# Side-chain substitutions in a minibinder against a DUF192 protein

The target is a DUF192 domain-containing protein from *Olsenella profusa*.

Target sequence: MSATVVRHVRTPTWSGDVRVLDTFSQRLRGLLGTNASTLPVLICRCSSIHTVGMGYPIDVAFVDGRGVVCGVHRGLMPGKVVSCHGARCVLERPSHSGIWVRESERLEF

Starting minibinder: NEEEEEEEEEEEEELRRLMMALIKYVAKAIRKGKIKLAKELFKFYLEAVDEREEKGKDVSSKKLKKAAKKVRKKLEKYENV

Predicted structure:
Amino acid sequence: MSATVVRHVRTPTWSGDVRVLDTFSQRLRGLLGTNASTLPVLICRCSSIHTVGMGYPIDVAFVDGRGVVCGVHRGLMPGKVVSCHGARCVLERPSHSGIWVRESERLEF
Amino acid sequence: NEEEEEEEEEEEEELRRLMMALIKYVAKAIRKGKIKLAKELFKFYLEAVDEREEKGKDVSSKKLKKAAKKVRKKLEKYENV
């Protein structure tokens, strides 16, 4: 019952299972302390993220209140802070060459 | 129950480690002359402190508090120079 919630997310170009991070500590941590094979995460109520302490680059997508991708960063190196005005949540995954979400796509759950 | 208390204790420990890591990276950014990055990272730390104090929880160890104070003073010096 206290297990991490996993949701299936899709856009026109991408789909995948994501861990939903809802508590403050989960949201602040993001992918920190995980390896490069971990599931992507969806960080609730978030418009700014950091990569401090990460051991690998990440792909990031900011999503607004309508569920539309409003900012994308691929290959974001450790030790950075990025934000997107208007974002209501953030999708993160360990970087890899596969397809990622694109700006203007709508996330569906 | 005992399992719920252990899970909360572990999450609090992880949060403290993360907050200390943030402070260490603030100090590192200052040493590299990346003051803007240091200030942005310190804002994340302050938000964590404010959130925990609103919940009435002890948010940091003496070690963490000392480290945070040190970087705050360093950041103030750069703003005054």
């Amino acid at each position: 019952m206290s297990a991490t919630v996993v949701r299936h997310v899709r856009t026109p170009t991408w789909s995948g299972d994501v861990r939903v991070l809802d508590t403050f500590s989960q949201r602040l941590r993001g992918l920190l302390g995980t390896n490069a094979s971990t599931l992507p995460v969806l960080i609730c109520r978030c418009s700014s993220i950091h990569t401090v302490g990460m051991g690998y680059p990440i792909d990031v997508a900011f999503v607004d209140g309508r569920g539309v991708v409003c900012g994308v960063h691929r290959g974001l190196m450790p030790g950075k802070v990025v934000s997107c005005h208007g974002a209501r949540c953030v999708l993160e995954r360990p970087s890899h060459s596969g397809i990622w979400v694109r700006e203007s796509e709508r996330l569906e759950f | 129950n005992e399992e719920e208390e252990e899970e909360e204790e572990e999450e609090e420990e992880e949060l403290r480690r993360l907050m200390m890591a943030l402070i260490k990276y603030v100090a590192k950014a200052i040493r590299k002359g990346k003051i803007k990055l240091a200030k942005e990272l310190f804002k994340f730390y302050l938000e964590a402190v404010d959130e925990r104090e609103e919940k009435g929880k002890d948010v940091s160890s003496k070690k963490l508090k000392k480290a945070a104070k040190k970087v705050r003073k360093k950041l103030e010096k750069y703003e005054n120079v």

All structures and binding effects described here are computed predictions, not laboratory measurements.

## The binder's first helix and its neighbors

The first variant combines M19L, L22R and Y25F, and is predicted to be neutral. L19 adds a contact with target L28, while R22 trades leucine's packing against target H50 and V52 for a hydrogen bond to H50. F25, like the tyrosine, lies against target V52 and G53. Gains and losses may cancel, and the starting sequence remains the working design.

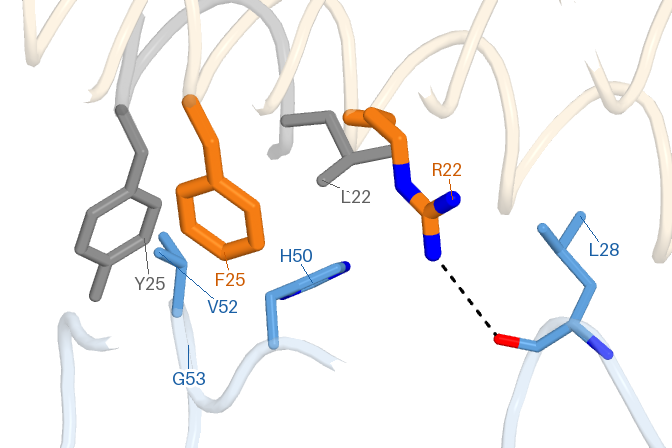
L22R and Y25F near target L28, H50, V52 and G53, with old side chains gray, new ones orange and target residues blue. These views use one predicted model apiece and draw its polar contacts as dashes; the text counts only contacts that most of the models share.

With M19L and L22R joined instead by E51D, in the second helix, the modelled interaction gets weaker. The original L22 touches target H50 and V52, and E51 touches target F24. The variant cannot be placed reliably on the target, so what replaces those contacts is unknown.

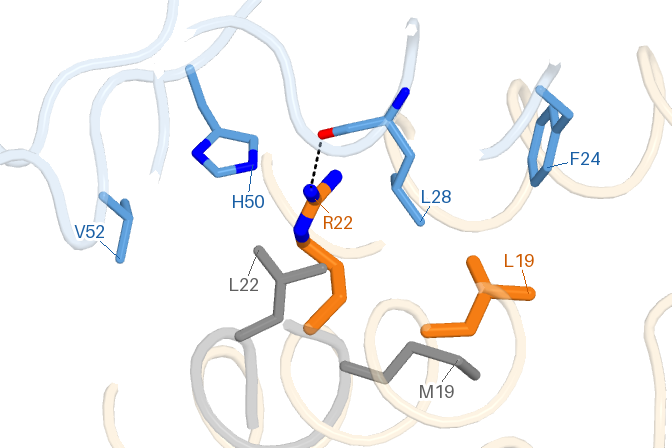
L22R and M19L with target F24, L28, H50 and V52.

A21L alone is predicted to be beneficial and enters the working design. The alanine only grazes target V52, and the leucine only grazes target L32. Such marginal contacts do not explain the improvement.

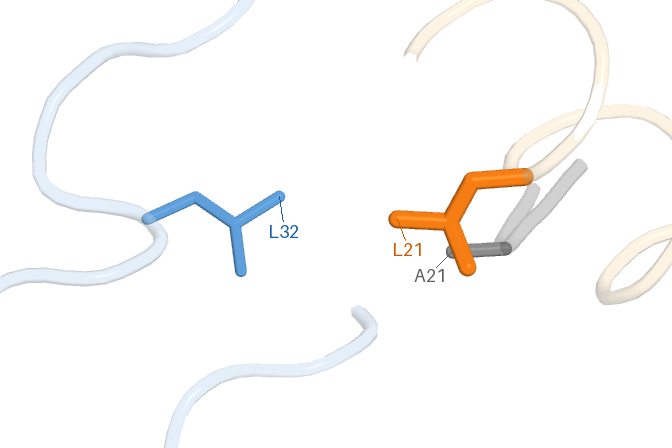
A21L beside target L32.

## Across both helices

Pairing E14R with F44A is predicted to be strongly deleterious, and leaves the binding geometry uncertain. Binder E14 forms a salt bridge with target R29, which an arginine would be expected to repel. Binder F44 covers target L28, S48, I49, H50 and V81, a surface too broad for alanine. Either substitution could account for the loss.

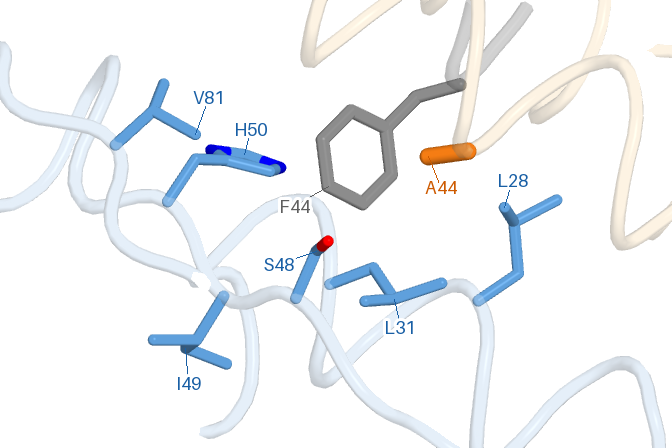
F44A with target L28, L31, S48, I49, H50 and V81.

A variant carrying L15F, L18H and E47F is predicted to bind much worse, with no dependable model of the complex. In the working design, L15 rests against target F24 and S25, L18 lies on target L28 and R29, and E47 just reaches target F24. Three new rings may crowd this region, though their effects cannot be separated.

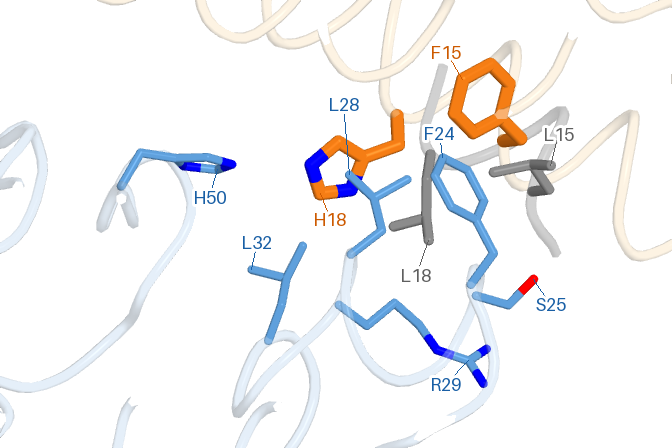
L18H and L15F with target F24, S25, L28, R29, L32 and H50.

Under E11Y and L41M, the modelled interaction gets much weaker, and the binder's placement is again unresolved. E11 hydrogen-bonds to target T23 and S25 through a carboxylate that tyrosine lacks. L41 fits against target H50, V52 and V81, where a more flexible methionine might sit less securely. Both are plausible causes.

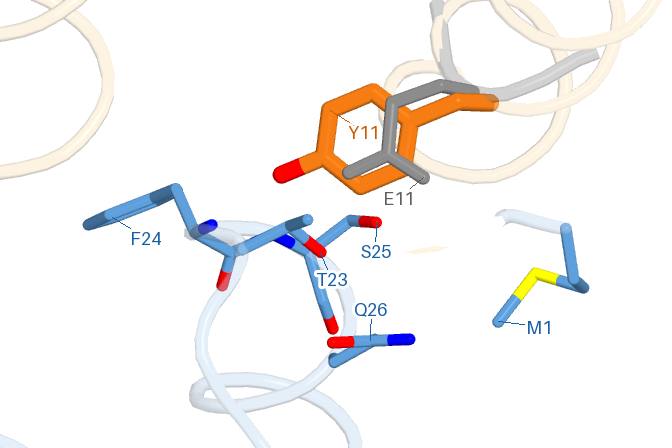
E11Y near target M1, T23, F24, S25 and Q26, with the variant superimposed on the earlier design's pose.

## Around target residues 23 to 29

L15G together with E51D is predicted to bind much better, and both pass into the working design. Where L15 presses on target F24 and S25, glycine only brushes them and L28. Position 51 exchanges its contact with target F24 for a salt bridge to target R27. Binder E11 also gains a hydrogen bond to the backbone of target F24, and binder E14 meets target S25, although binder R17 now lies near the like-charged target R29.

Removing the leucine may let the helix settle closer. E51D also appeared in an earlier, weaker variant, so any benefit from it may depend on the surrounding residues.

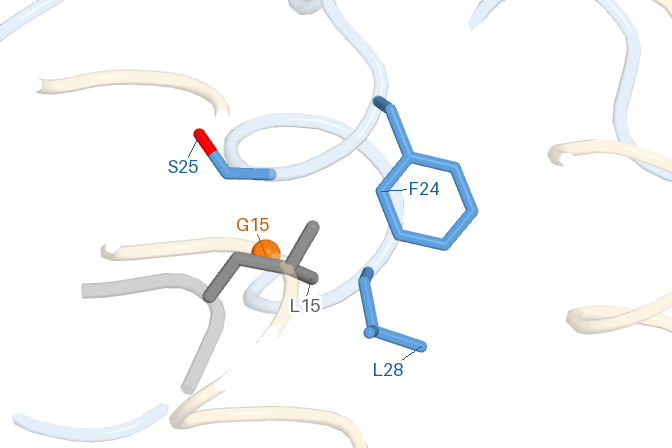
L15G opposite target F24, S25 and L28.

The combination of E11Y, Y25F and F44Y is predicted to be deleterious. Y11 gives up the hydrogen bonds to target T23, F24 and S25 and leans on target M1 instead. F25 keeps target V52 and adds G53, Y44 retains the phenylalanine's partners, and binder L22 loses target L28. The missing hydrogen bonds are the likeliest cause, since both variants containing E11Y fare poorly.

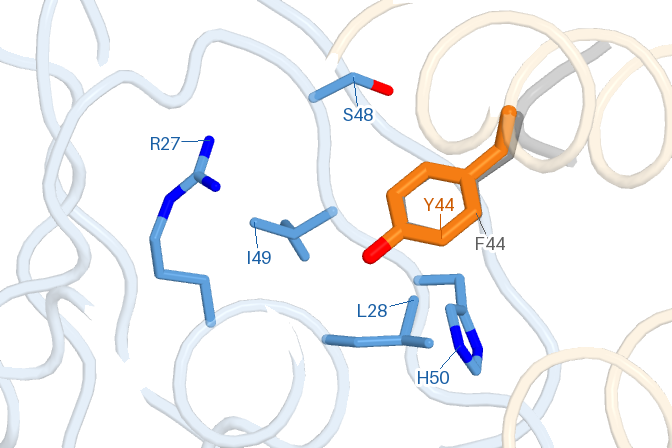
F44Y with target R27, L28, S48, I49 and H50.

With E11D, R52A and K55L, the modelled interaction gets stronger, and the working design takes all three. The shorter D11 preserves the hydrogen bonds while shifting its packing from target S25 to F24. A52 touches target F24 as the arginine did. L55 joins it there, replacing a lysine that sat close to the positive target R45.

Binder L22 and A48 lose contact with target L28 and F24, respectively. Less repulsion and a more hydrophobic setting for the target's ring probably outweigh this, but no substitution is tested alone.

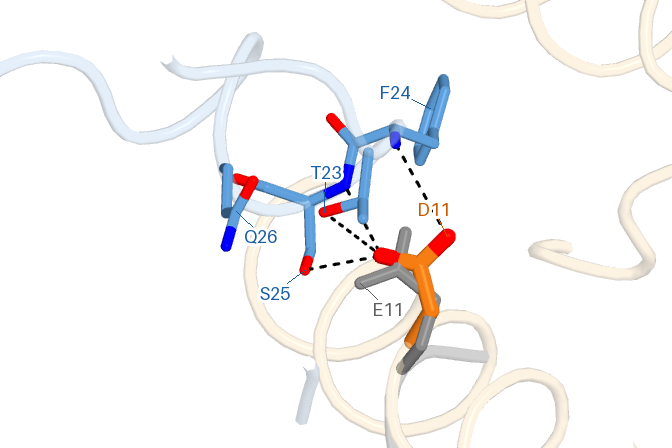
E11D with target T23, F24, S25 and Q26.

## The surfaces near target V52 and F24

L37Q is predicted to be neutral and is not retained. The leucine, in the second helix, touches target V52, G79 and K80. Glutamine keeps the first two and hydrogen-bonds to the G79 backbone, which may compensate for losing K80.

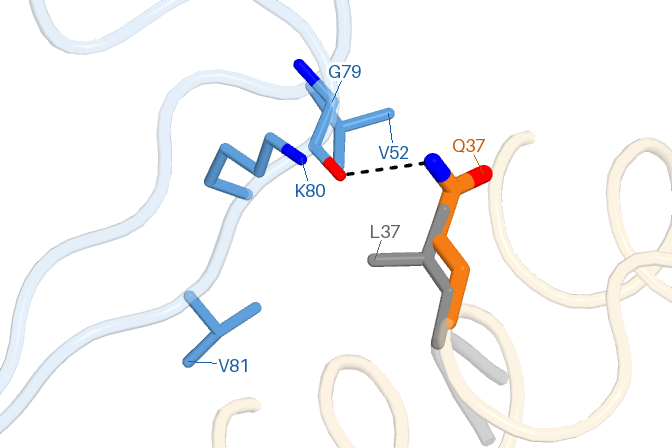
L37Q with target V52, G79, K80 and V81.

Introducing Y25N, E40W and D51F makes the modelled interaction much weaker. N25 still reaches target V52 but no longer G53, and W40 finds only the glutamate's existing partner, target V81. F51 lies against target F24, R27 and R45, but cannot form the salt bridge. Binder A48 regains target F24, while binder L55 loses it and binder L22 leaves target H50. The added aromatic bulk seems a poor exchange for the charge pair and the lost packing.

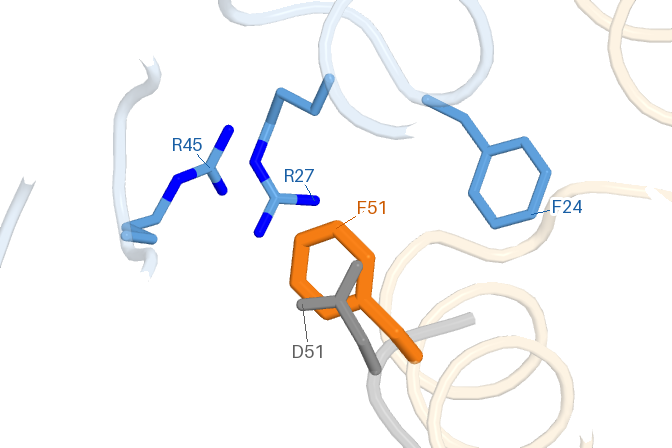
D51F with target F24, R27 and R45.

The variant with Y25M and V59Y is predicted to bind worse. M25 contacts target H50 and V52, giving up the tyrosine's contact with G53. Y59, in a binder loop, touches target F24 just as valine does, and binder D11 shifts from target F24 to S25. A flat ring may suit position 25 better, although V59Y could also contribute.

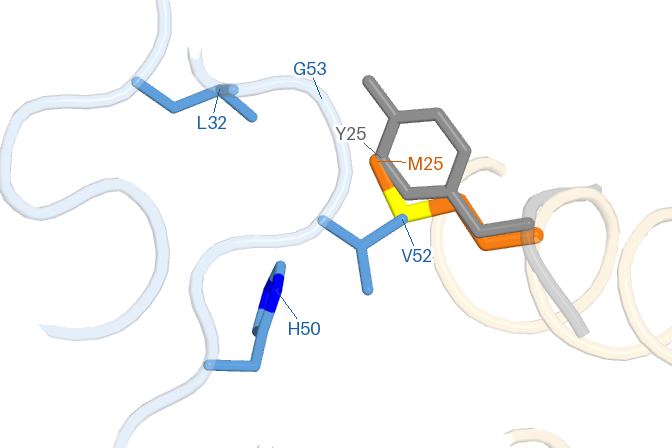
Y25M with target L32, H50, V52 and G53.

## Along the face of target L28

Together, L18H and M19V are predicted to be deleterious. H18 keeps target L28 and R29 but loses S25. Methionine at 19 spans target F24 and L28, whereas the shorter valine scarcely reaches L28. Binder R17 moves away from target R29, but that relief apparently does not make up for the reduced hydrophobic packing.

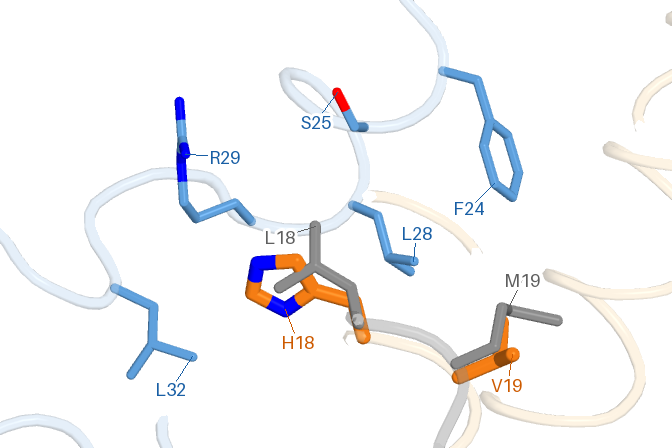
L18H and M19V with target F24, S25, L28, R29 and L32.

When L22R is made alone, the modelled interaction gets weaker. Leucine rests against target H50, whereas arginine turns to target L28, without the hydrogen bond seen in the first variant. Binder M19 loses target F24, and binder F44 swaps target L28 for V81. A long, charged side chain seems to disturb its neighbors here, a cost that the first variant's hydrogen bond or other substitutions may have offset.

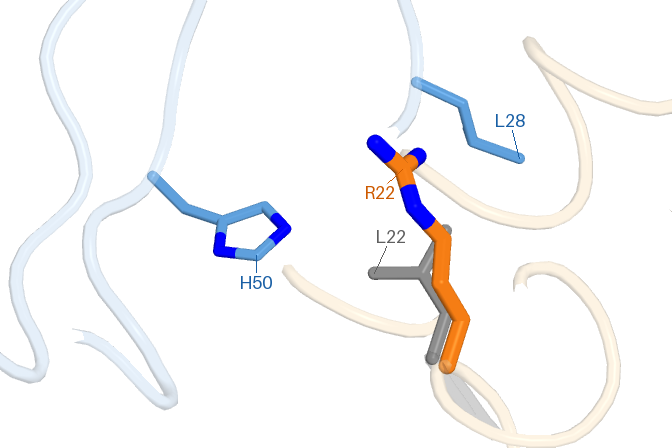
L22R with target L28 and H50.

## The target's N-terminus and nearby contacts

E10P with A48E is predicted to bind worse. Proline loses the glutamate's hydrogen bond to the backbone of target M1 and may distort the first helix. A48 only skims target F24 and L28, while E48 brings a charged side chain against the nonpolar L28. Either could be responsible.

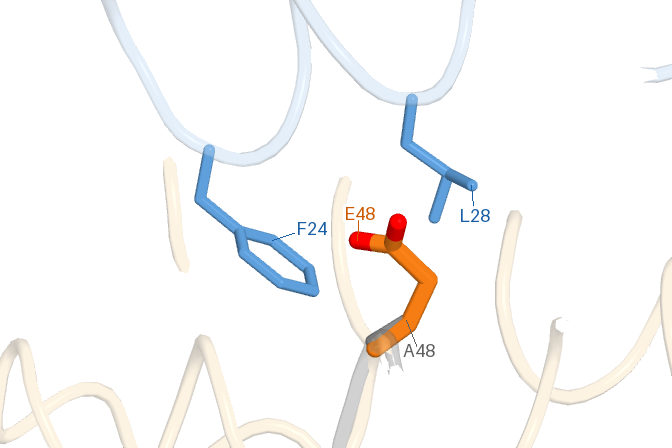
A48E with target F24 and L28.

E7Q leaves the modelled interaction essentially unchanged and is not adopted. Glutamate makes only a glancing contact with target S2, and glutamine has no stable partner, so this charge appears to matter little.

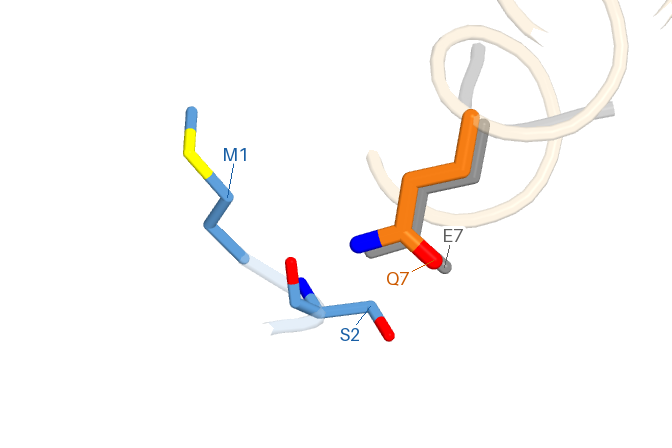
E7Q near target M1 and S2.

## The resulting design and the target's preferences

The best design overall carries E11D, L15G, A21L, E51D, R52A and K55L. It is predicted to bind much better than the starting sequence, with a confidently modelled interface.

Best design: NEEEEEEEEEDEEEGRRLMMLLIKYVAKAIRKGKIKLAKELFKFYLEAVDDAEELGKDVSSKKLKKAAKKVRKKLEKYENV

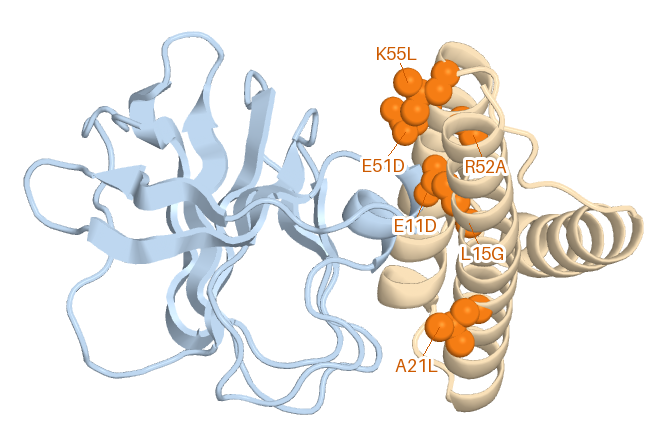
The final complex, with the target pale blue, the binder pale orange and side chains that differ from the start shown as orange spheres.

The predictions favor a hydrophobic center. Binder L18, M19, L22, L41 and F44 cover the surface around target L28 and H50, while an aromatic residue at binder position 25 lies over target V52 and G53. Binder A52, L55 and V59 provide nonpolar surroundings for target F24. Glycine at 15 and leucine at 21 accompany predicted gains, though neither makes much direct contact.

Around this center, the models favor acidic side chains with specific partners: binder D11 for target T23, S25 and the F24 backbone, binder E14 for target R29, and binder D51 for target R27. Binder positions 7 and 37 tolerate glutamine.

The predictions argue against arginine at binder position 22. Less certainly, because these substitutions occur only in combinations, they also disfavor replacing those acidic residues with aromatic or positive ones, shrinking M19, Y25 or F44, placing histidine at 18, and introducing proline at 10 or a charge at 48.